# A helical minibinder against a GIY-YIG nuclease

The starting design is a 71-residue minibinder with an acidic N-terminal loop and two helices. It lies against a largely helical surface of its target, a GIY-YIG nuclease family protein from Burkholderiaceae.

Target sequence: MKFDVYGSYPIPCIDDENGKRKIDRDGLKTLKKTIGSSADGLADCRGCYVFALKHGNKYTPWYIGQAAGGRTLNLLKESLHPKHKLEIYDEVVSENKGHPHLFLLPKLTKNGKFAGTVKKGSDKSLDFLEDWLIAVSFQKNRNLRNDKKTWFLKNLYVAGLFNAGPDEPAPASIQLRSTIF

Starting design: NDDDDDVWDEEELEEFYSASKALFDFYMSMVENAEAKNLTEEERQLVEGFRQWATDKFEDYVEFVEEERRQ

Predicted complex (target, then binder):
């Protein structure tokens, strides 16, 4: 199974009335147009996405998700969903340094086109990629906001059991990435 | 024929199984490293919970592969 990577797309920010940074909802119109024009079908397909903060030349992942594709649950709509995802992004940008960026990881068909709507209940390759991205991202950022899939990992980190310092070698899971991509 | 991207051939299933096994082995290496430490009872229970969660995830992926092979 193959996925591609698009981005990073800078997400616009604005200050609220108290000077706290949040996602600029009005600015999202331009971002959505940029994503829609990056490649035909990218916005509407199935895949995974990564929300990150960029500080200097370094990205730190903060949230991982997947989208089943199609009219209502596609990469564009799921990654920028106003009631859940943008609220998480608001919390992240208000509490941390760095500018928010979005990566899109569309699934490719055997012909190299973007895969459309999931026809079964779930796509196991999306579940796998999401699980893998969460595990790798948690090694880089112990404050990852994927609560349902990381609560065991968060507890183990608090106990100091899965610490990887910034100078330690990359885990073997990074080598797995080249097999999937 | 792009509508057939939900149909998995044997090569794709074998690659997915191998990738799923590699992820599981990665999780088990984390468990082994934690168990080599002098754990409190609370820490031991957290490690056991993670082991079970990782095992359940791998079993789900294996069951998917086996179900697709029956087609």
């Amino acid at each position: 199974m193959k996925f591609d990577v698009y981005g990073s797309y800078p997400i616009p920010c604005i200050d609220d009335e108290n000077g706290k940074r949040k996602i600029d909802r009005d600015g999202l119109k331009t971002l959505k147009k940029t994503i829609g024009s990056s490649a035909d079908g990218l916005a509407d397909c199935r895949g995974c996405y990564v929300f990150a903060l960029k500080h200097g030349n370094k990205y730190t992942p903060w949230y991982i998700g997947q989208a089943a594709g199609g009219r209502t649950l596609n990469l564009l709509k799921e990654s920028l969903h106003p009631k859940h995802k943008l609220e998480i992004y608001d919390e992240v940008v208000s509490e941390n340094k760095g500018h928010p960026h979005l990566f899109l990881l569309p699934k490719l068909t055997k012909n190299g086109k973007f895969a459309g709507t999931v026809k079964k209940g779930s796509d196991k390759s999306l579940d796998f990629l999401e699980d893998w991205l969460i595990a790798v991202s948690f090694q880089k950022n112990r404050n990852l906001r994927n609560d349902k899939k990381t609560w065991f990992l968060k507890n183990l980190y608090v106990a100091g059991l899965f610490n990887a310092g910034p100078d330690e070698p990359a885990p073997a899971s990074i080598q797995l990435r080249s097999t999937i991509f | 024929n792009d509508d057939d991207d939900d149909v998995w051939d044997e090569e794709e299933l074998e690659e997915f199984y191998s990738a799923s096994k590699a992820l599981f082995d990665f999780y088990m290496s984390m468990v082994e490293n934690a168990e080599a430490k002098n754990l409190t009872e609370e820490e031991r229970q957290l490690v056991e919970g993670f082991r079970q969660w990782a095992t359940d995830k791998f079993e789900d992926y294996v069951e998917f592969v086996e179900e697709e092979r029956r087609q």

The binder's acidic loop meets target Arg46, Lys110 and Lys119. Helix 1 runs over target Phe128, Ala135 and Phe162, the connecting loop passes Gly160 and Leu161, and helix 2 returns across Phe152, Asp131 and Lys124. All complexes here are modeled, and the binding outcomes are predictions drawn from them, not measurements.

## The two helices

Mutant Phe26Tyr+Met30Leu+Glu43Gln+Lys57Gln; predicted target binding is enhanced. On helix 1, Tyr26 adds a hydrogen bond to target Gln139, while Leu30 keeps methionine's contact with target Phe162. On helix 2, position 43 shifts from target Ala159 to Leu161, and Gln57 replaces a salt bridge to target Asp131 with a hydrogen bond. This design alone cannot apportion the credit, and all four mutations carry forward in the best design so far.

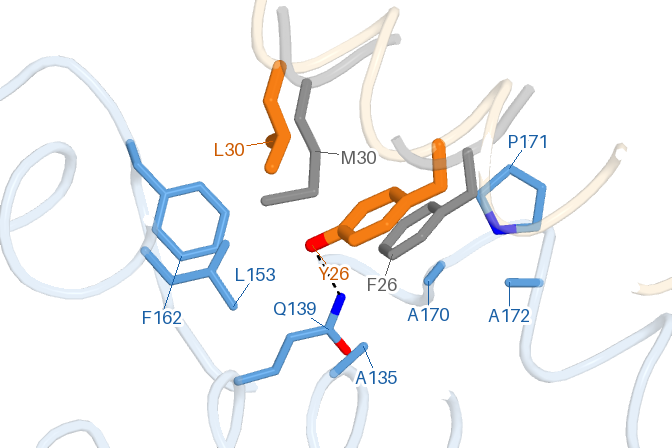
Phe26Tyr and Met30Leu near target Gln139 and Phe162, with old side chains gray, new ones orange and target residues blue. These views use one predicted model apiece and draw its polar contacts as dashes; a bond that most other predictions lack is treated as absent in the text.

Leu23Glu: a far worse predicted binder. Leu23, on helix 1, rests against target Phe128 and Asp131, and the mutant cannot be placed reliably. Glutamate probably suffers both from burying its charge beside an aromatic ring and from facing another carboxylate.

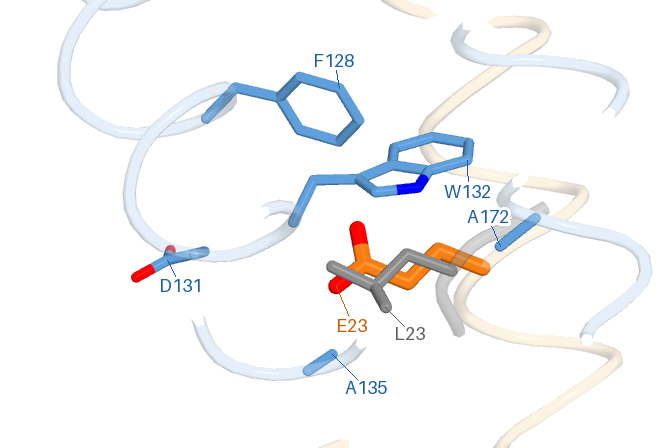
Leu23Glu, laid onto the earlier design's pose, near target Phe128 and Asp131.

The likely effect of Glu15Leu is that modeled binding gets much weaker. Glu15, on helix 1, only grazes target Met1 and Thr179, yet leucine leaves the binder's placement uncertain. Such light contacts do not explain the loss.

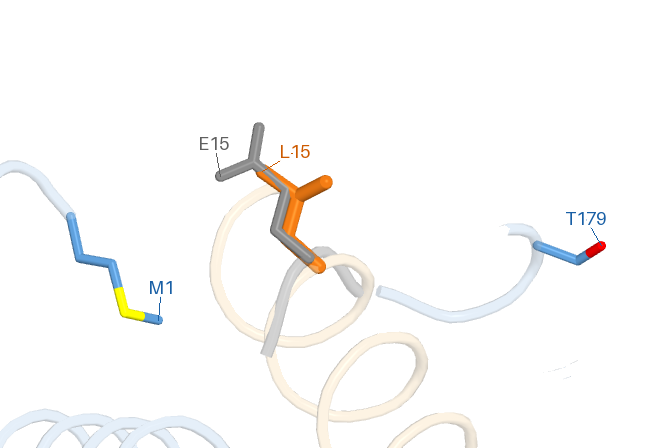
Glu15Leu beside target Met1 and Thr179.

Mutant Tyr26Phe; computed target binding is greatly diminished. This reversal removes only the hydroxyl that bonds to target Gln139, and no dependable complex emerges. The hydroxyl therefore appears important in this background, although the starting design docks with phenylalanine here.

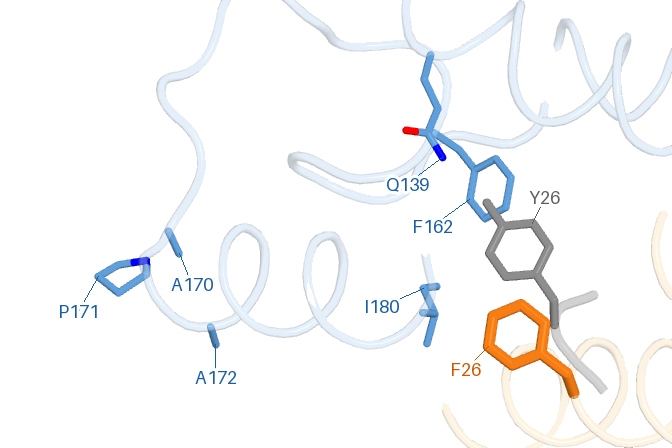
Tyr26Phe near target Gln139 and Ala170.

Tyr61Phe: a much worse binder, by prediction. Tyr61, on helix 2, lies against target Lys124, Asp127 and Phe128, and hydrogen-bonds to Asp131 and the backbone of Asp127 and Phe128. Without the hydroxyl, the model finds no convincing arrangement, suggesting that a ring alone cannot satisfy this polar site.

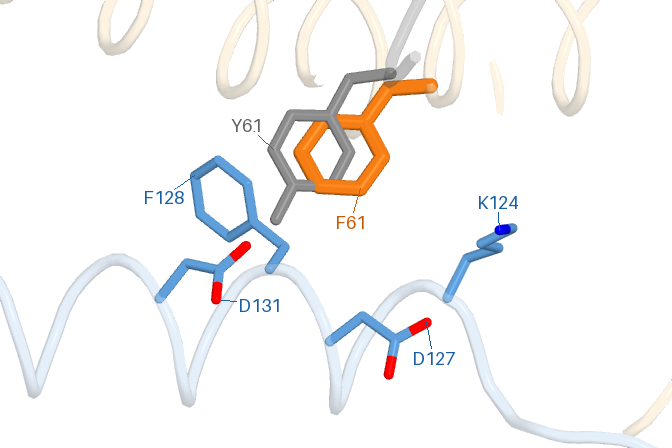
Tyr61Phe among target Lys124, Asp127, Phe128 and Asp131.

## The binder's loops

Lys37Leu is expected to make binding far weaker. Lys37, in the connecting loop, hydrogen-bonds to the backbone of target Gly160. Leucine's side chain has no donor to offer a backbone carbonyl, which may be why the mutant lacks a well-defined binding position.

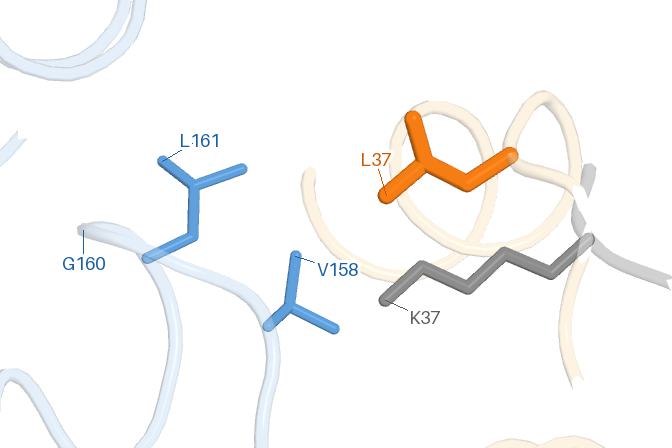
Lys37Leu near target Gly160 and Leu161.

Mutant Val7Tyr; predicted binding is sharply diminished. Val7, in the N-terminal loop, brushes target Lys110, whereas tyrosine finds no lasting partner. Binder Tyr61 also loses its bond to the backbone of target Phe128, so the bulky ring may disturb how the whole binder sits.

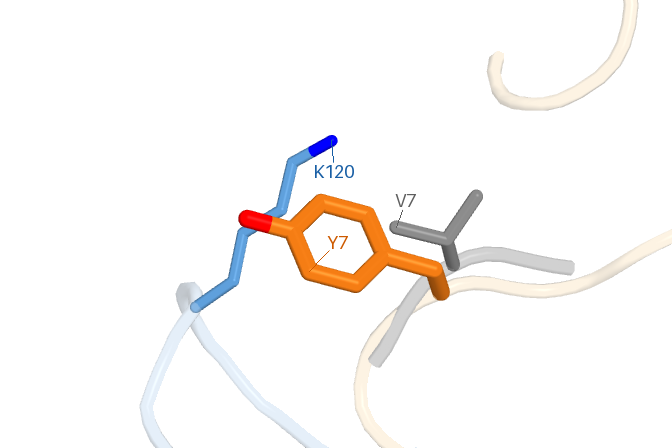
Val7Tyr near target Lys120, with the old binder laid onto the new pose.

Asp9Gln: essentially no change in computed binding. The loop's salt bridge to target Lys110 fades to a glancing contact, and binder Glu12 loses its bridge to the same lysine. These charge pairs seem to contribute little, as is common where water competes for them. The best design so far keeps Asp9.

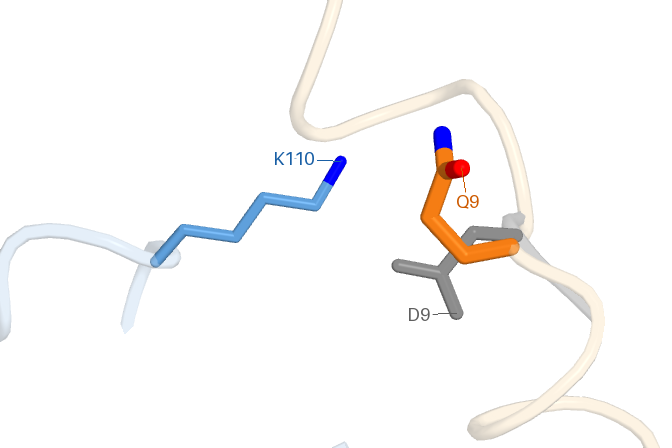
Asp9Gln beside target Lys110.

## The helical faces and their connecting loop

The expected effect of Ala19Val is that binding gets much weaker. Ala19, on helix 1, sets its methyl group against target Phe128, and the valine mutant has no trustworthy docking. A branched side chain may crowd this close approach, and valine also suits helices less well than alanine.

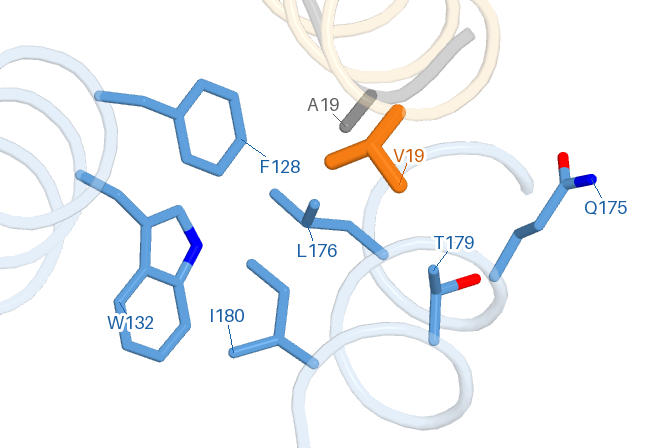
Ala19Val near target Phe128, Trp132 and Leu176.

Mutant Phe64Tyr; modeled binding is greatly diminished. Phe64, on helix 2, lies along target Lys124, and with tyrosine the complex becomes uncertain. Lysine's hydrocarbon stretch suits a plain ring, while the added hydroxyl may lack room or a partner.

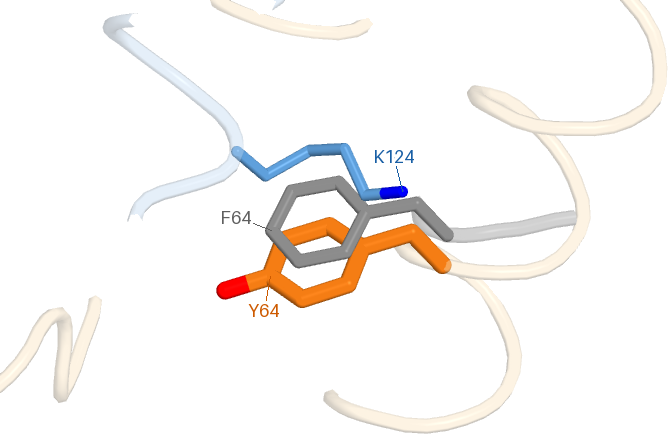
Phe64Tyr beside target Lys124.

Trp53Tyr: a better predicted binder. Either ring on helix 2 meets target Phe152, but with tyrosine, nearby binder Gln57 also settles against target Asp131. The smaller ring may let the helix fit more closely. Tyr53 joins the best design so far.

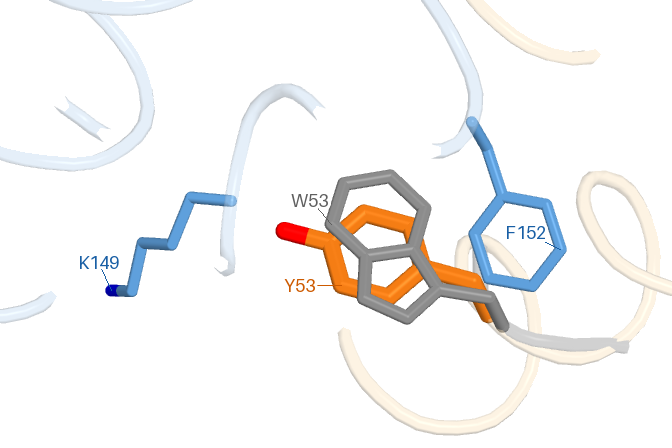
Trp53Tyr near target Lys149 and Phe152.

Asn33Gln is predicted to make binding far weaker. Asn33, on helix 1, has no persistent contact with the target, while the longer glutamine reaches target Leu161. The added contact does not account for the decline.

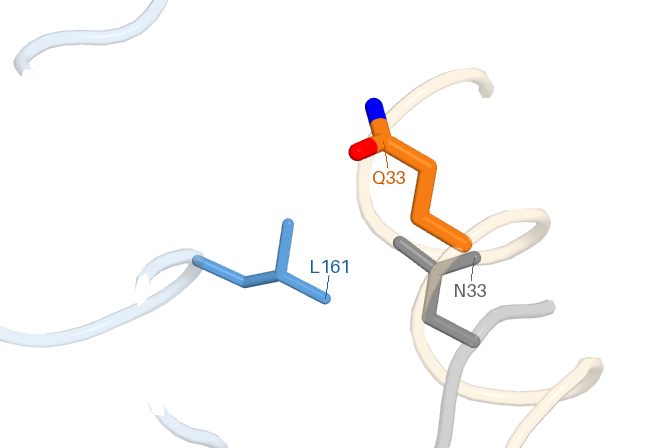
Asn33Gln beside target Leu161.

Mutant Lys37Phe; expected binding is strongly diminished. Phenylalanine cannot reproduce lysine's bond to the backbone of target Gly160, and the binder again has no reliable placement. With both aliphatic and aromatic replacements faring badly, this loop position seems to need its polar tip.

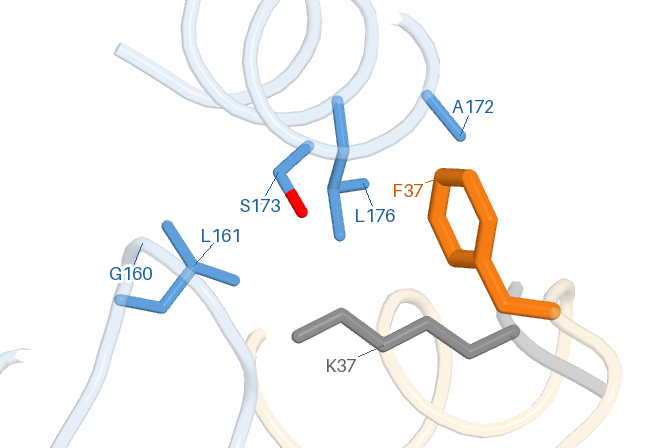
Lys37Phe near target Gly160, Leu161 and Leu176.

## The N-terminal loop and the helical contacts

Asp5Pro: a better binder in the model. In the preceding best design, Asp5 contacts only target Thr109. Proline nestles among target Arg46, Thr109 and Ala115, and its backbone hydrogen-bonds to target Lys107. Binder Asp3 also gains a hydrogen bond to target Thr109 and close contact with Thr109 and Asn111. Proline restricts the backbone and plausibly holds the loop in a shape that fits. Pro5 carries forward.

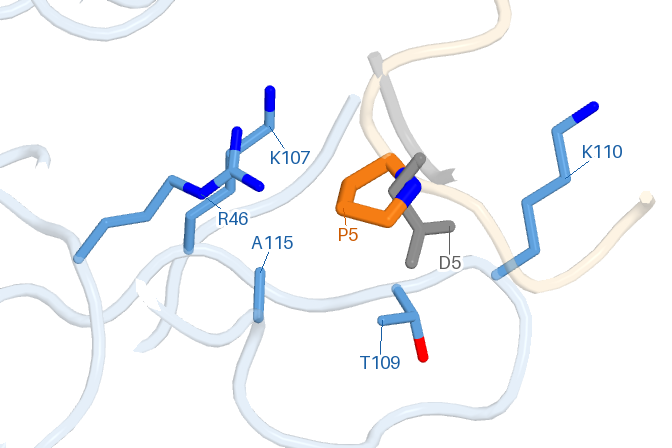
Asp5Pro among target Arg46, Lys107, Thr109 and Ala115.

The likely effect of Pro5Tyr is that computed binding gets much weaker. Tyrosine keeps proline's packing partners and extends to target Gly116 and Lys119, while binder Ala34 and Lys37 gain contact with target Leu161. However, the backbone bond to target Lys107 disappears, along with binder Asp3's newly gained contacts. Loop shape appears to matter more here than the surface covered.

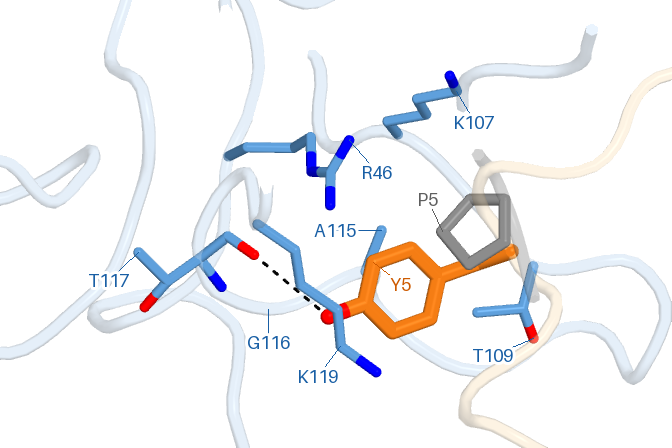
Pro5Tyr near target Arg46, Lys107, Thr109 and Lys119.

Mutant Asp9Thr+Tyr26Phe+Phe50Tyr+Glu63Arg; predicted binding is greatly diminished. Thr9 gives up the salt bridge to target Lys110, and Phe26 touches target Ala135 and Gln139 without a hydrogen bond. On helix 2, Tyr50 keeps target Phe152 and Leu153 but loses Leu156, while position 63 makes no regular contact in either form. Binder Leu23, Lys37 and Leu39 also lose their contacts with target Asp131, Gly160 and Leu161, respectively. Tyr26Phe is a reasonable suspect, given its earlier effect alone, but the other mutations may contribute.

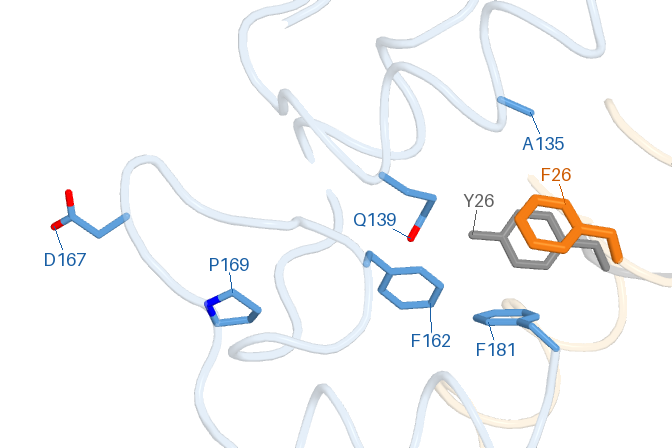
Tyr26Phe near target Ala135, Gln139 and Phe162.

Asp3Tyr: a worse binder, by prediction. Asp3 hydrogen-bonds to target Thr109 and Asn111, whereas tyrosine holds on to nothing consistently. Binder Asn1 picks up target Gly41 and Gly116, but Pro5 leaves target Thr109 and Ala115, and Asp6 loses its salt bridge to target Arg46. The short carboxylate probably pins the loop in place.

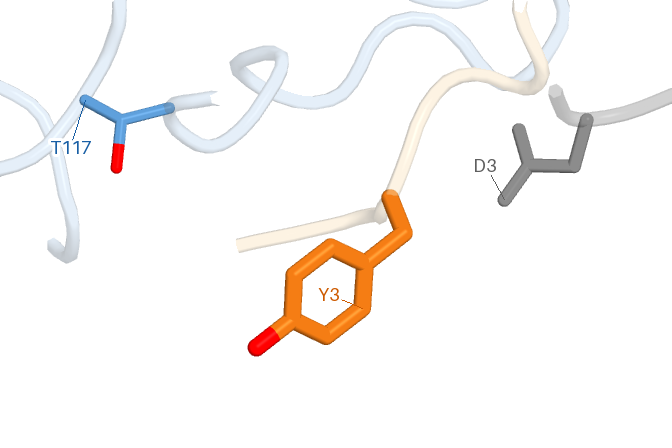
Asp3Tyr near target Thr117, with the old binder laid onto the new pose.

Ala34His is expected to make binding much weaker. Ala34, late in helix 1, only skims target Leu161. Histidine presses against that residue and hydrogen-bonds to the backbone of target Leu161 and Phe162, while binder Glu12 gains contact with target Met1. In exchange, binder Lys37, Leu39 and Leu46 lose their holds on target Gly160, Leu161 and Phe152, respectively. The larger side chain may lever the connecting loop away.

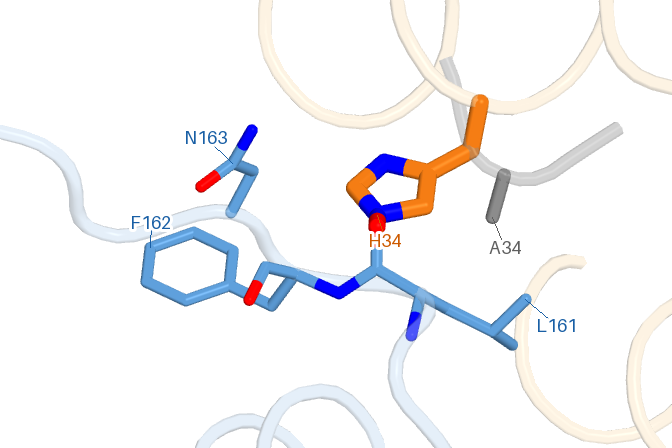
Ala34His beside target Leu161, Phe162 and Asn163.

## The whole interface

The best design overall carries Asp5Pro+Phe26Tyr+Met30Leu+Glu43Gln+Trp53Tyr+Lys57Gln. It is predicted to bind far better than the starting design, and its interface is modeled with confidence.

Final design: NDDDPDVWDEEELEEFYSASKALFDYYMSLVENAEAKNLTEEQRQLVEGFRQYATDQFEDYVEFVEEERRQ

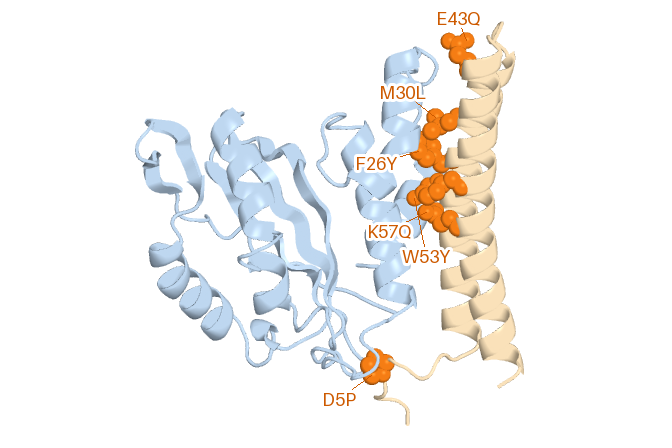
The final complex, with the target pale blue, the binder pale orange and side chains that differ from the start as orange spheres.

The predictions favor a nonpolar binder face with precisely placed hydrogen bonds. Binder Phe16, Ala19 and Leu23 cover target Phe128, with a small residue preferred at 19 and a nonpolar one at 23. Binder Leu46, Phe50 and Tyr53 gather around target Phe152, with tyrosine preferred to tryptophan at 53. Tyrosine hydroxyls suit positions 26 and 61, facing target Gln139 and Asp131, whereas position 64 does better with phenylalanine.

In the binder's loops, the models favor a short hydrogen-bonding aspartate at 3, proline at 5, and a donor such as lysine at 37 for the backbone of target Gly160. The charge at 9 appears dispensable. They disfavor bulky rings at 3, 5, 7 and 34, hydrophobic replacements at 15 and 37, and glutamine at 33. Against this target, predicted binding tends to suffer when a new contact comes at the cost of the hydrogen bonds that seat the loops.